The target is an ADP-ribosylglycohydrolase family protein from Paenibacillus alginolyticus.

Target sequence: MAWREASNSHVKNGIYGEMCVSAMMAAAAVTADIETIVIAGLTEIPEKSRLAEDIYRIIAWKKETISWEDAIDRIHQQYDEESPLHWCHTNANAMIVALGFLFEINP

Starting nanobody, numbered sequentially along its chain: EVQLVESGGGQVETGGSLRLSCQASGSYFPILLMAWFRQRPGKEREFVATILDYNGPTTYGSSVKGRFTISRDNAKSTVYLQMNSLKPEDTAVYYCYALERGHGSWGQGTQVTVSS

Predicted structure:
Amino acid sequence: MAWREASNSHVKNGIYGEMCVSAMMAAAAVTADIETIVIAGLTEIPEKSRLAEDIYRIIAWKKETISWEDAIDRIHQQYDEESPLHWCHTNANAMIVALGFLFEINP
Amino acid sequence: EVQLVESGGGQVETGGSLRLSCQASGSYFPILLMAWFRQRPGKEREFVATILDYNGPTTYGSSVKGRFTISRDNAKSTVYLQMNSLKPEDTAVYYCYALERGHGSWGQGTQVTVSS
């Protein structure tokens, strides 16, 4: 991909967040199955990436029945700690999208 | 249940511009994300653009990046799709999508036809 050669670690991290969101949304176009949607996002990013770890953490939080409010606070806290880094915003956005699919109203 | 009403579809010449609007109502929770999808003739529904309420970040499908712009007006609960440099292959039914927590909702769609 042309942007991989022009990319520094900063740009590469932002690209993965966008790819993850795009993949989840593409899956949402054809299915309502939440697991399939989130897995589609995970398959577009490196398995060992920080972003993949973050998405798995969202899945774990759902299984642990963490509240929406607590999950949002945790994402914001991580976001604030990393806020000097421009690319961390796209990773946080992917986390929020995954949270939005996984954390149902009145589960 | 959130209700979505699209408007602004129609016929336009190649190279032209069109602006779609989608107004959301009936939500009990903040709508996390609004998006546009489209279904071209003979194709599956595909992702076009999304905008998060949180900080308003945007993501675009590769076929429209640089030509389409998604935006939102939270005071009006409305999302827009500005479509520039339109091509015949942009001809499709365009659908508004809104994600509440765990629940995605679809509009009925609006037809966009780009003529040669």

All structures and binding outcomes here are computer predictions from a modelled interface, not measurements.

The first variant combines T59S, G102Y and G104S, and predicted binding is greatly reduced. In the starting template, T59 in CDR2 lies against target E18 and V21, while G102 in CDR3 makes a backbone hydrogen bond to target G100. G104 has no stable partner. The variant cannot be placed reliably on the target, and no single mutation can be blamed.

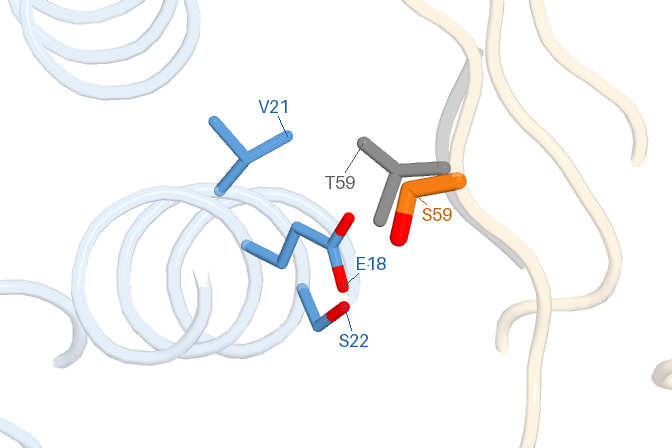
T59S, overlaid on the template's pose near target E18, V21 and S22, with the old side chain gray, the new one orange and the target blue. The close-ups each come from a single predicted structure, whose polar contacts are dashed; the text counts only contacts that most of the models share.

G102W alone also sharply reduces predicted binding. No dependable binding mode remains. Glycine probably lets the backbone approach target G100 in a way that a bulky side chain cannot.

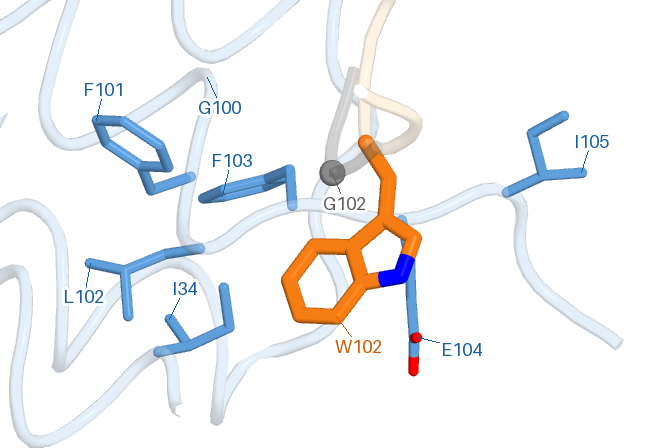
G102W beside target I34 and G100 through I105.

With F29L, L52N and R101S, predicted binding is much reduced. Position 29 in CDR1 still touches target I105. N52 hydrogen-bonds to target N93 but loses leucine's contact with target V97, and S101 bonds to the backbone of target F103 but leaves target W68. The new polar bonds may not repay the lost packing.

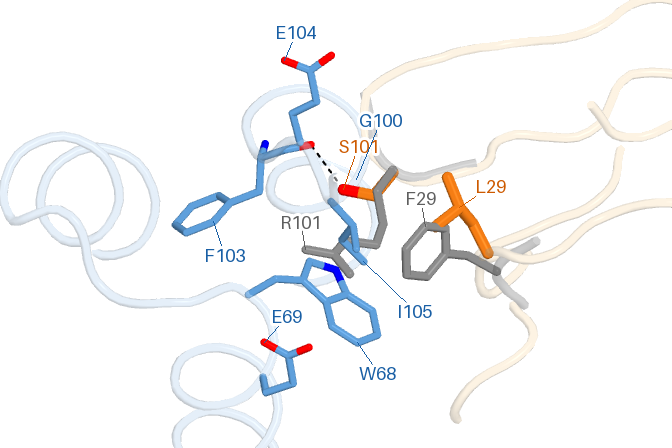
R101S and F29L near target W68, F103 and I105.

Pairing P57F with R101G greatly reduces predicted binding. In the template, P57 rests on target N93 and R101 on target W68 and I105. Glycine has no side chain to supply that packing, but the variant's placement is too uncertain to establish a cause.

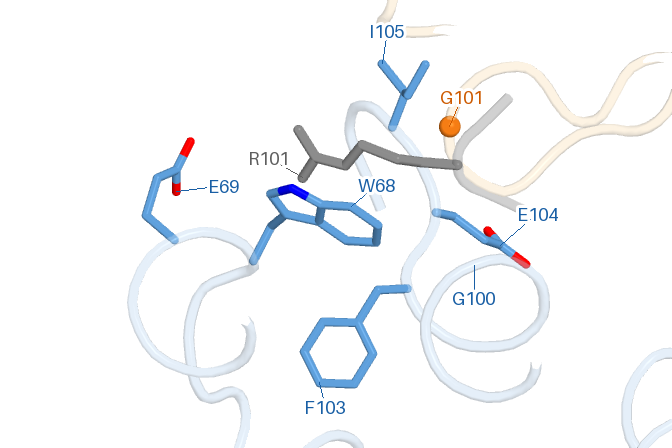
R101G on the template's pose, near target W68 and I105.

R101P with G104S improves predicted binding, and this variant becomes the template. P101 keeps the contact with target W68, while S104 only grazes target F101. Binder G102 gains a backbone hydrogen bond to target F103, and framework R45 gains one to the backbone of target A29, although binder W106 loses its contact there. Proline restricts backbone rotation and may hold CDR3 in a shape suited to the target loop, but its effect is not separated from that of S104.

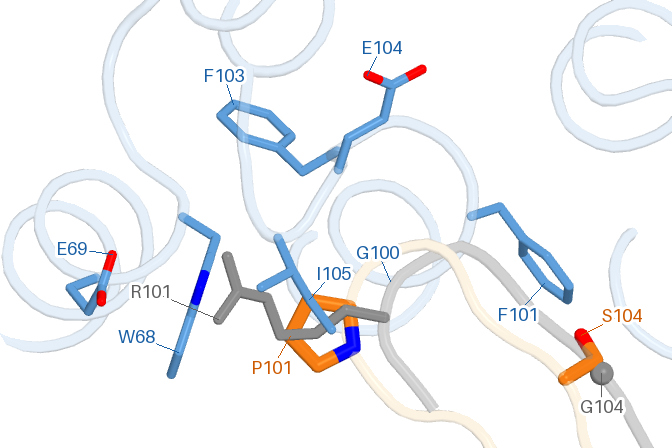
R101P and G104S with target W68, F101 and F103.

P57F on the new template leaves predicted binding essentially unchanged. The ring reaches beyond target N93 to target E18 and V21, and binder N55 and T59 gain hydrogen bonds, but binder R45 and L52 lose some packing. These shifts may cancel, and P57 stays.

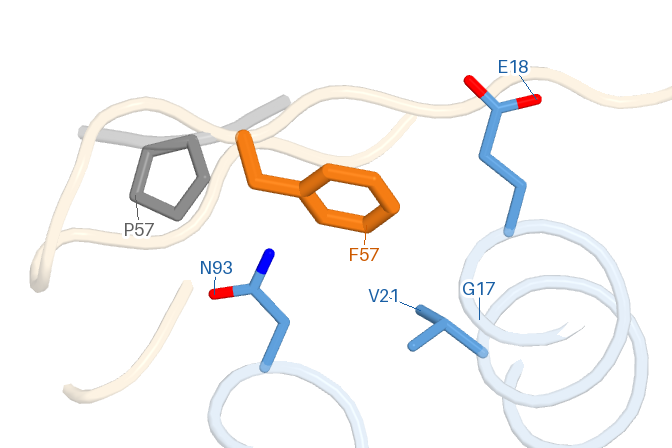
P57F near target E18, V21 and N93.

Predicted binding is strongly reduced by P101G. Glycine forms a backbone hydrogen bond with target I105, but binder positions 101 and 30 both lose target W68, and the bond from binder R45 to target A29 disappears. This single mutation shows that proline matters, probably for both its packing and its rigidity.

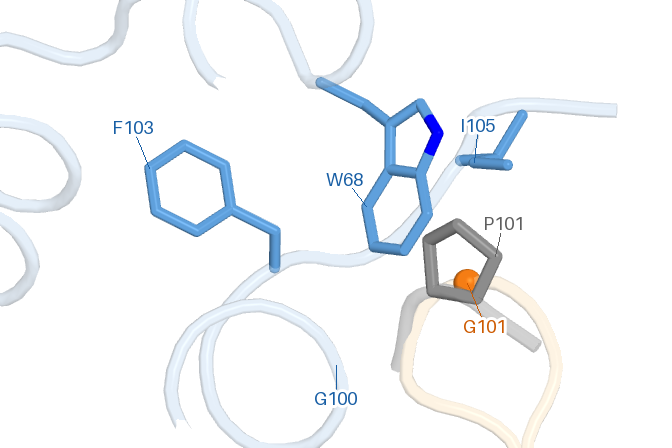
P101G beside target W68, F103 and I105.

T59S and H103Y together reduce predicted binding. Serine lacks threonine's methyl group and exchanges packing against target V21 and S22 for a hydrogen bond to the latter. In CDR3, Y103 loses histidine's faint contact with target G100. Either mutation could be responsible.

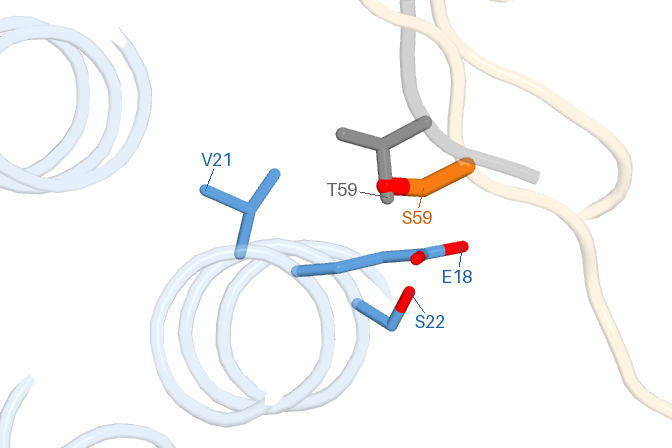
T59S with target E18, V21 and S22.

Combining T59S, P101G and G102Y brings a large reduction in predicted binding. S59 keeps target V21, but G101 merely brushes the target loop. Y102 lies against target I34 and E104, without glycine's backbone hydrogen bonds to target G100 and F103. Side-chain contact seems a poor substitute for that pairing, though P101G is damaging even by itself.

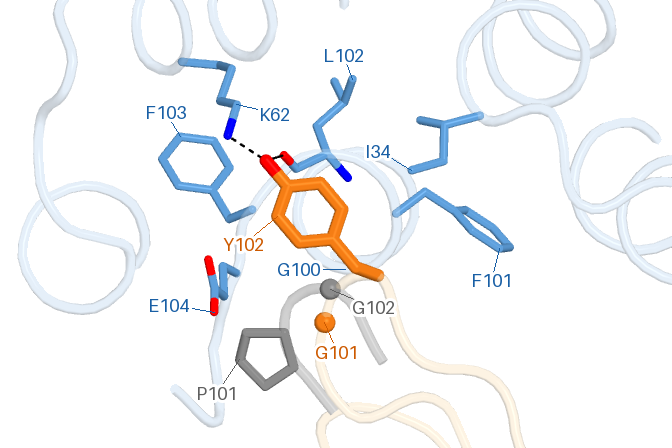
G102Y and P101G near target I34, G100, F103 and E104.

P30T, in CDR1, improves predicted binding and joins the template. Threonine retains target W68 and also reaches target I105, which binder F29 releases. Binder P101 now meets target F103 and E104 and makes a backbone hydrogen bond with target I105. A small change in CDR1 thus appears to help CDR3 settle against the target.

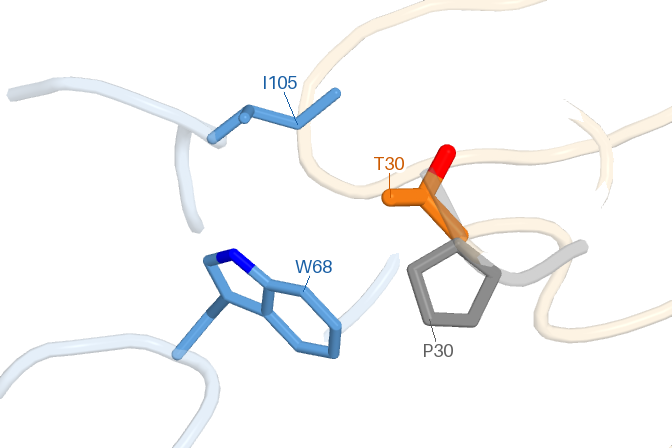
P30T with target W68 and I105.

The variant carrying L33Y, Y54F and P101A has greatly reduced predicted binding. In the template, L33 sits against target M25 and V97, Y54 against target H76, and P101 against target W68 and the target loop. Tyrosine might crowd the first site and alanine might loosen CDR3, but there is no trustworthy modelled complex to check.

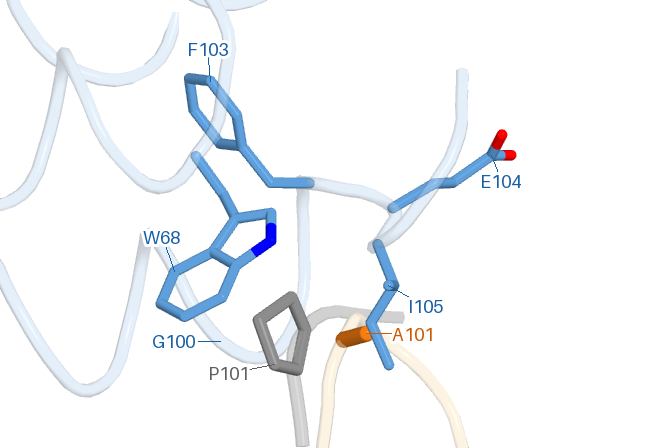
P101A on the template's pose, near target W68, F103 and I105.

With Y54F alone, predicted binding is about the same. Phenylalanine keeps target H76 and adds target Y79 and I96, while binder P101 loses its hydrogen bond to target I105. The tyrosine hydroxyl appears dispensable, but removing it offers no clear gain, so Y54 remains.

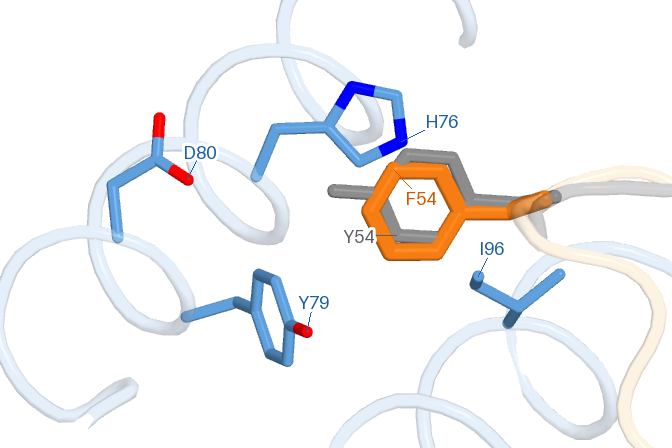
Y54F among target H76, Y79 and I96.

P101I severely reduces predicted binding. Proline's contacts with target W68 and F103 through I105 give way to an uncertain placement of the whole binder. Isoleucine is also nonpolar, so the position probably depends on proline's compact ring and constrained backbone more than on hydrophobicity.

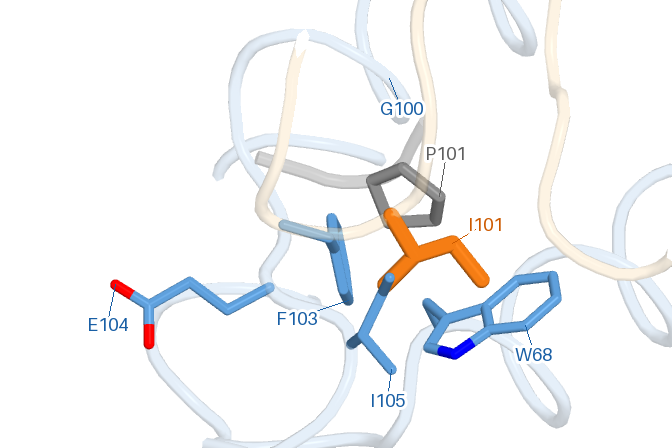
P101I on the template's pose, beside target W68 and F103 through I105.

Predicted binding is greatly reduced when Y54G accompanies S104Y. Glycine gives up target H76. Y104 meets target A32, whereas serine skimmed target F101, and binder R45 loses its hydrogen bond to target A29. The cost could come from the missing CDR2 ring, the added CDR3 bulk, or both.

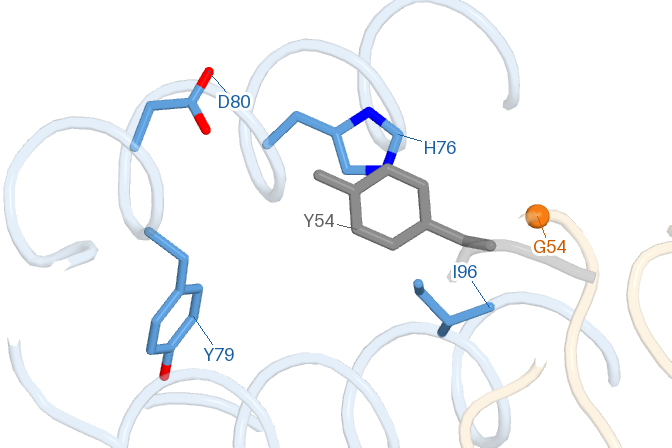
Y54G near target H76, Y79 and I96.

P101G with H103Y strongly reduces predicted binding. H103 has no persistent contact in this template, whereas P101 engages target W68 and the target loop. The variant finds no convincing placement, and the earlier result for P101G suggests that losing proline is explanation enough.

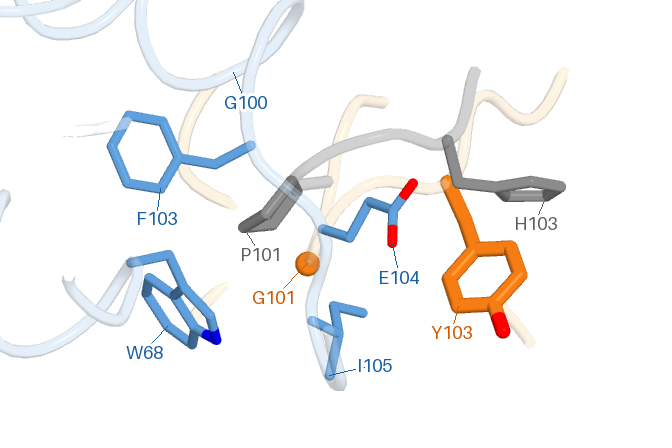
P101G and H103Y on the template's pose, near target W68, G100 and I105.

Three CDR2 mutations, L52F, Y54W and P57S, improve predicted binding and are carried forward together. F52 keeps leucine's contacts with target N93 and I96 and adds target V21 and V97. W54 spreads from target H76 across target Y79, H89, A92 and I96. Both W54 and S57 hydrogen-bond to target N93, which P57 only rested against. Nearby, binder L32 gains target I72 and I96, while binder L33 loses target V97. Larger rings plausibly fill this mostly nonpolar helical surface while its asparagine gains polar partners, though the credit belongs to the set.

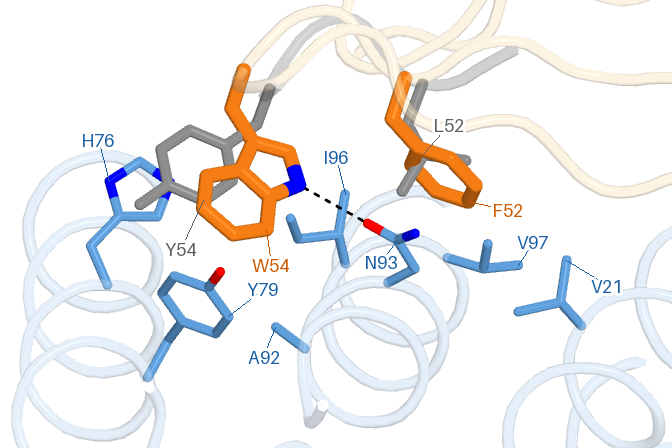
Y54W and L52F against target V21, H76, Y79, N93, I96 and V97.

S57D makes no appreciable difference to predicted binding. Aspartate preserves the hydrogen bond to target N93 and adds contact with target H89. Either small polar residue seems adequate, and the template keeps S57.

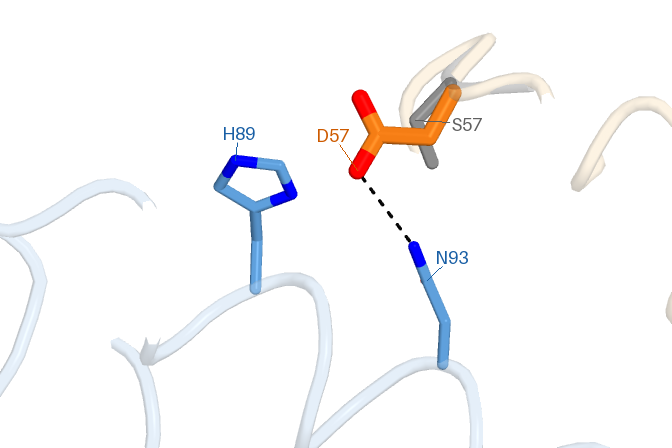
S57D beside target H89 and N93.

The best design carries P30T, L52F, Y54W, P57S, R101P and G104S, and its predicted binding is greatly improved over the start, with a confidently modelled interface.

Final sequence: EVQLVESGGGQVETGGSLRLSCQASGSYFTILLMAWFRQRPGKEREFVATIFDWNGSTTYGSSVKGRFTISRDNAKSTVYLQMNSLKPEDTAVYYCYALEPGHSSWGQGTQVTVSS

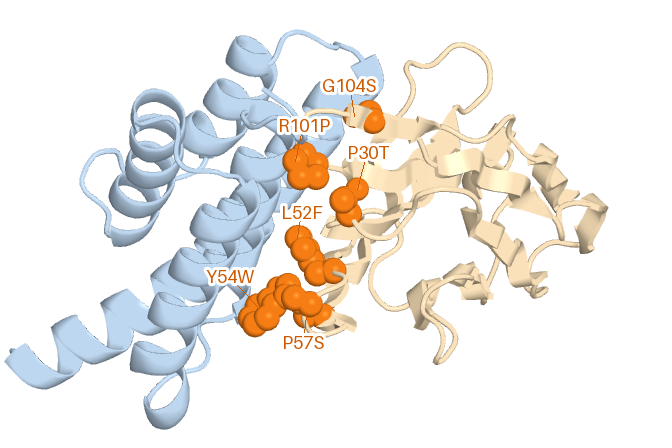
The final complex, with the target pale blue, the binder pale orange and the mutated side chains as orange spheres.

Against this target, the predictions favor a CDR3 that pairs backbone to backbone with target G100, F103 and I105. Proline at binder position 101 and glycine at 102 suit that task, supported by threonine at 30 against target W68 and I105. On the helices, they favor aromatic residues at binder positions 52 and 54, covering the surface around target I96, together with hydrogen bonds to target N93. Binder position 57 is more permissive and accepts either serine or aspartate in that setting.

The modelled interface also retains binder L33, F37, F47 and Y97 around target M25, binder R45 at target A29, and a salt bridge from binder K65 to target E18, although none of these positions is tested alone. The predictions argue most clearly against replacing P101 or adding bulk at binder position 102. With less certainty, because the mutations come in groups, they also disfavor stripping the ring from binder position 54 or trading nonpolar packing for a hydrogen bond at 52 or 59.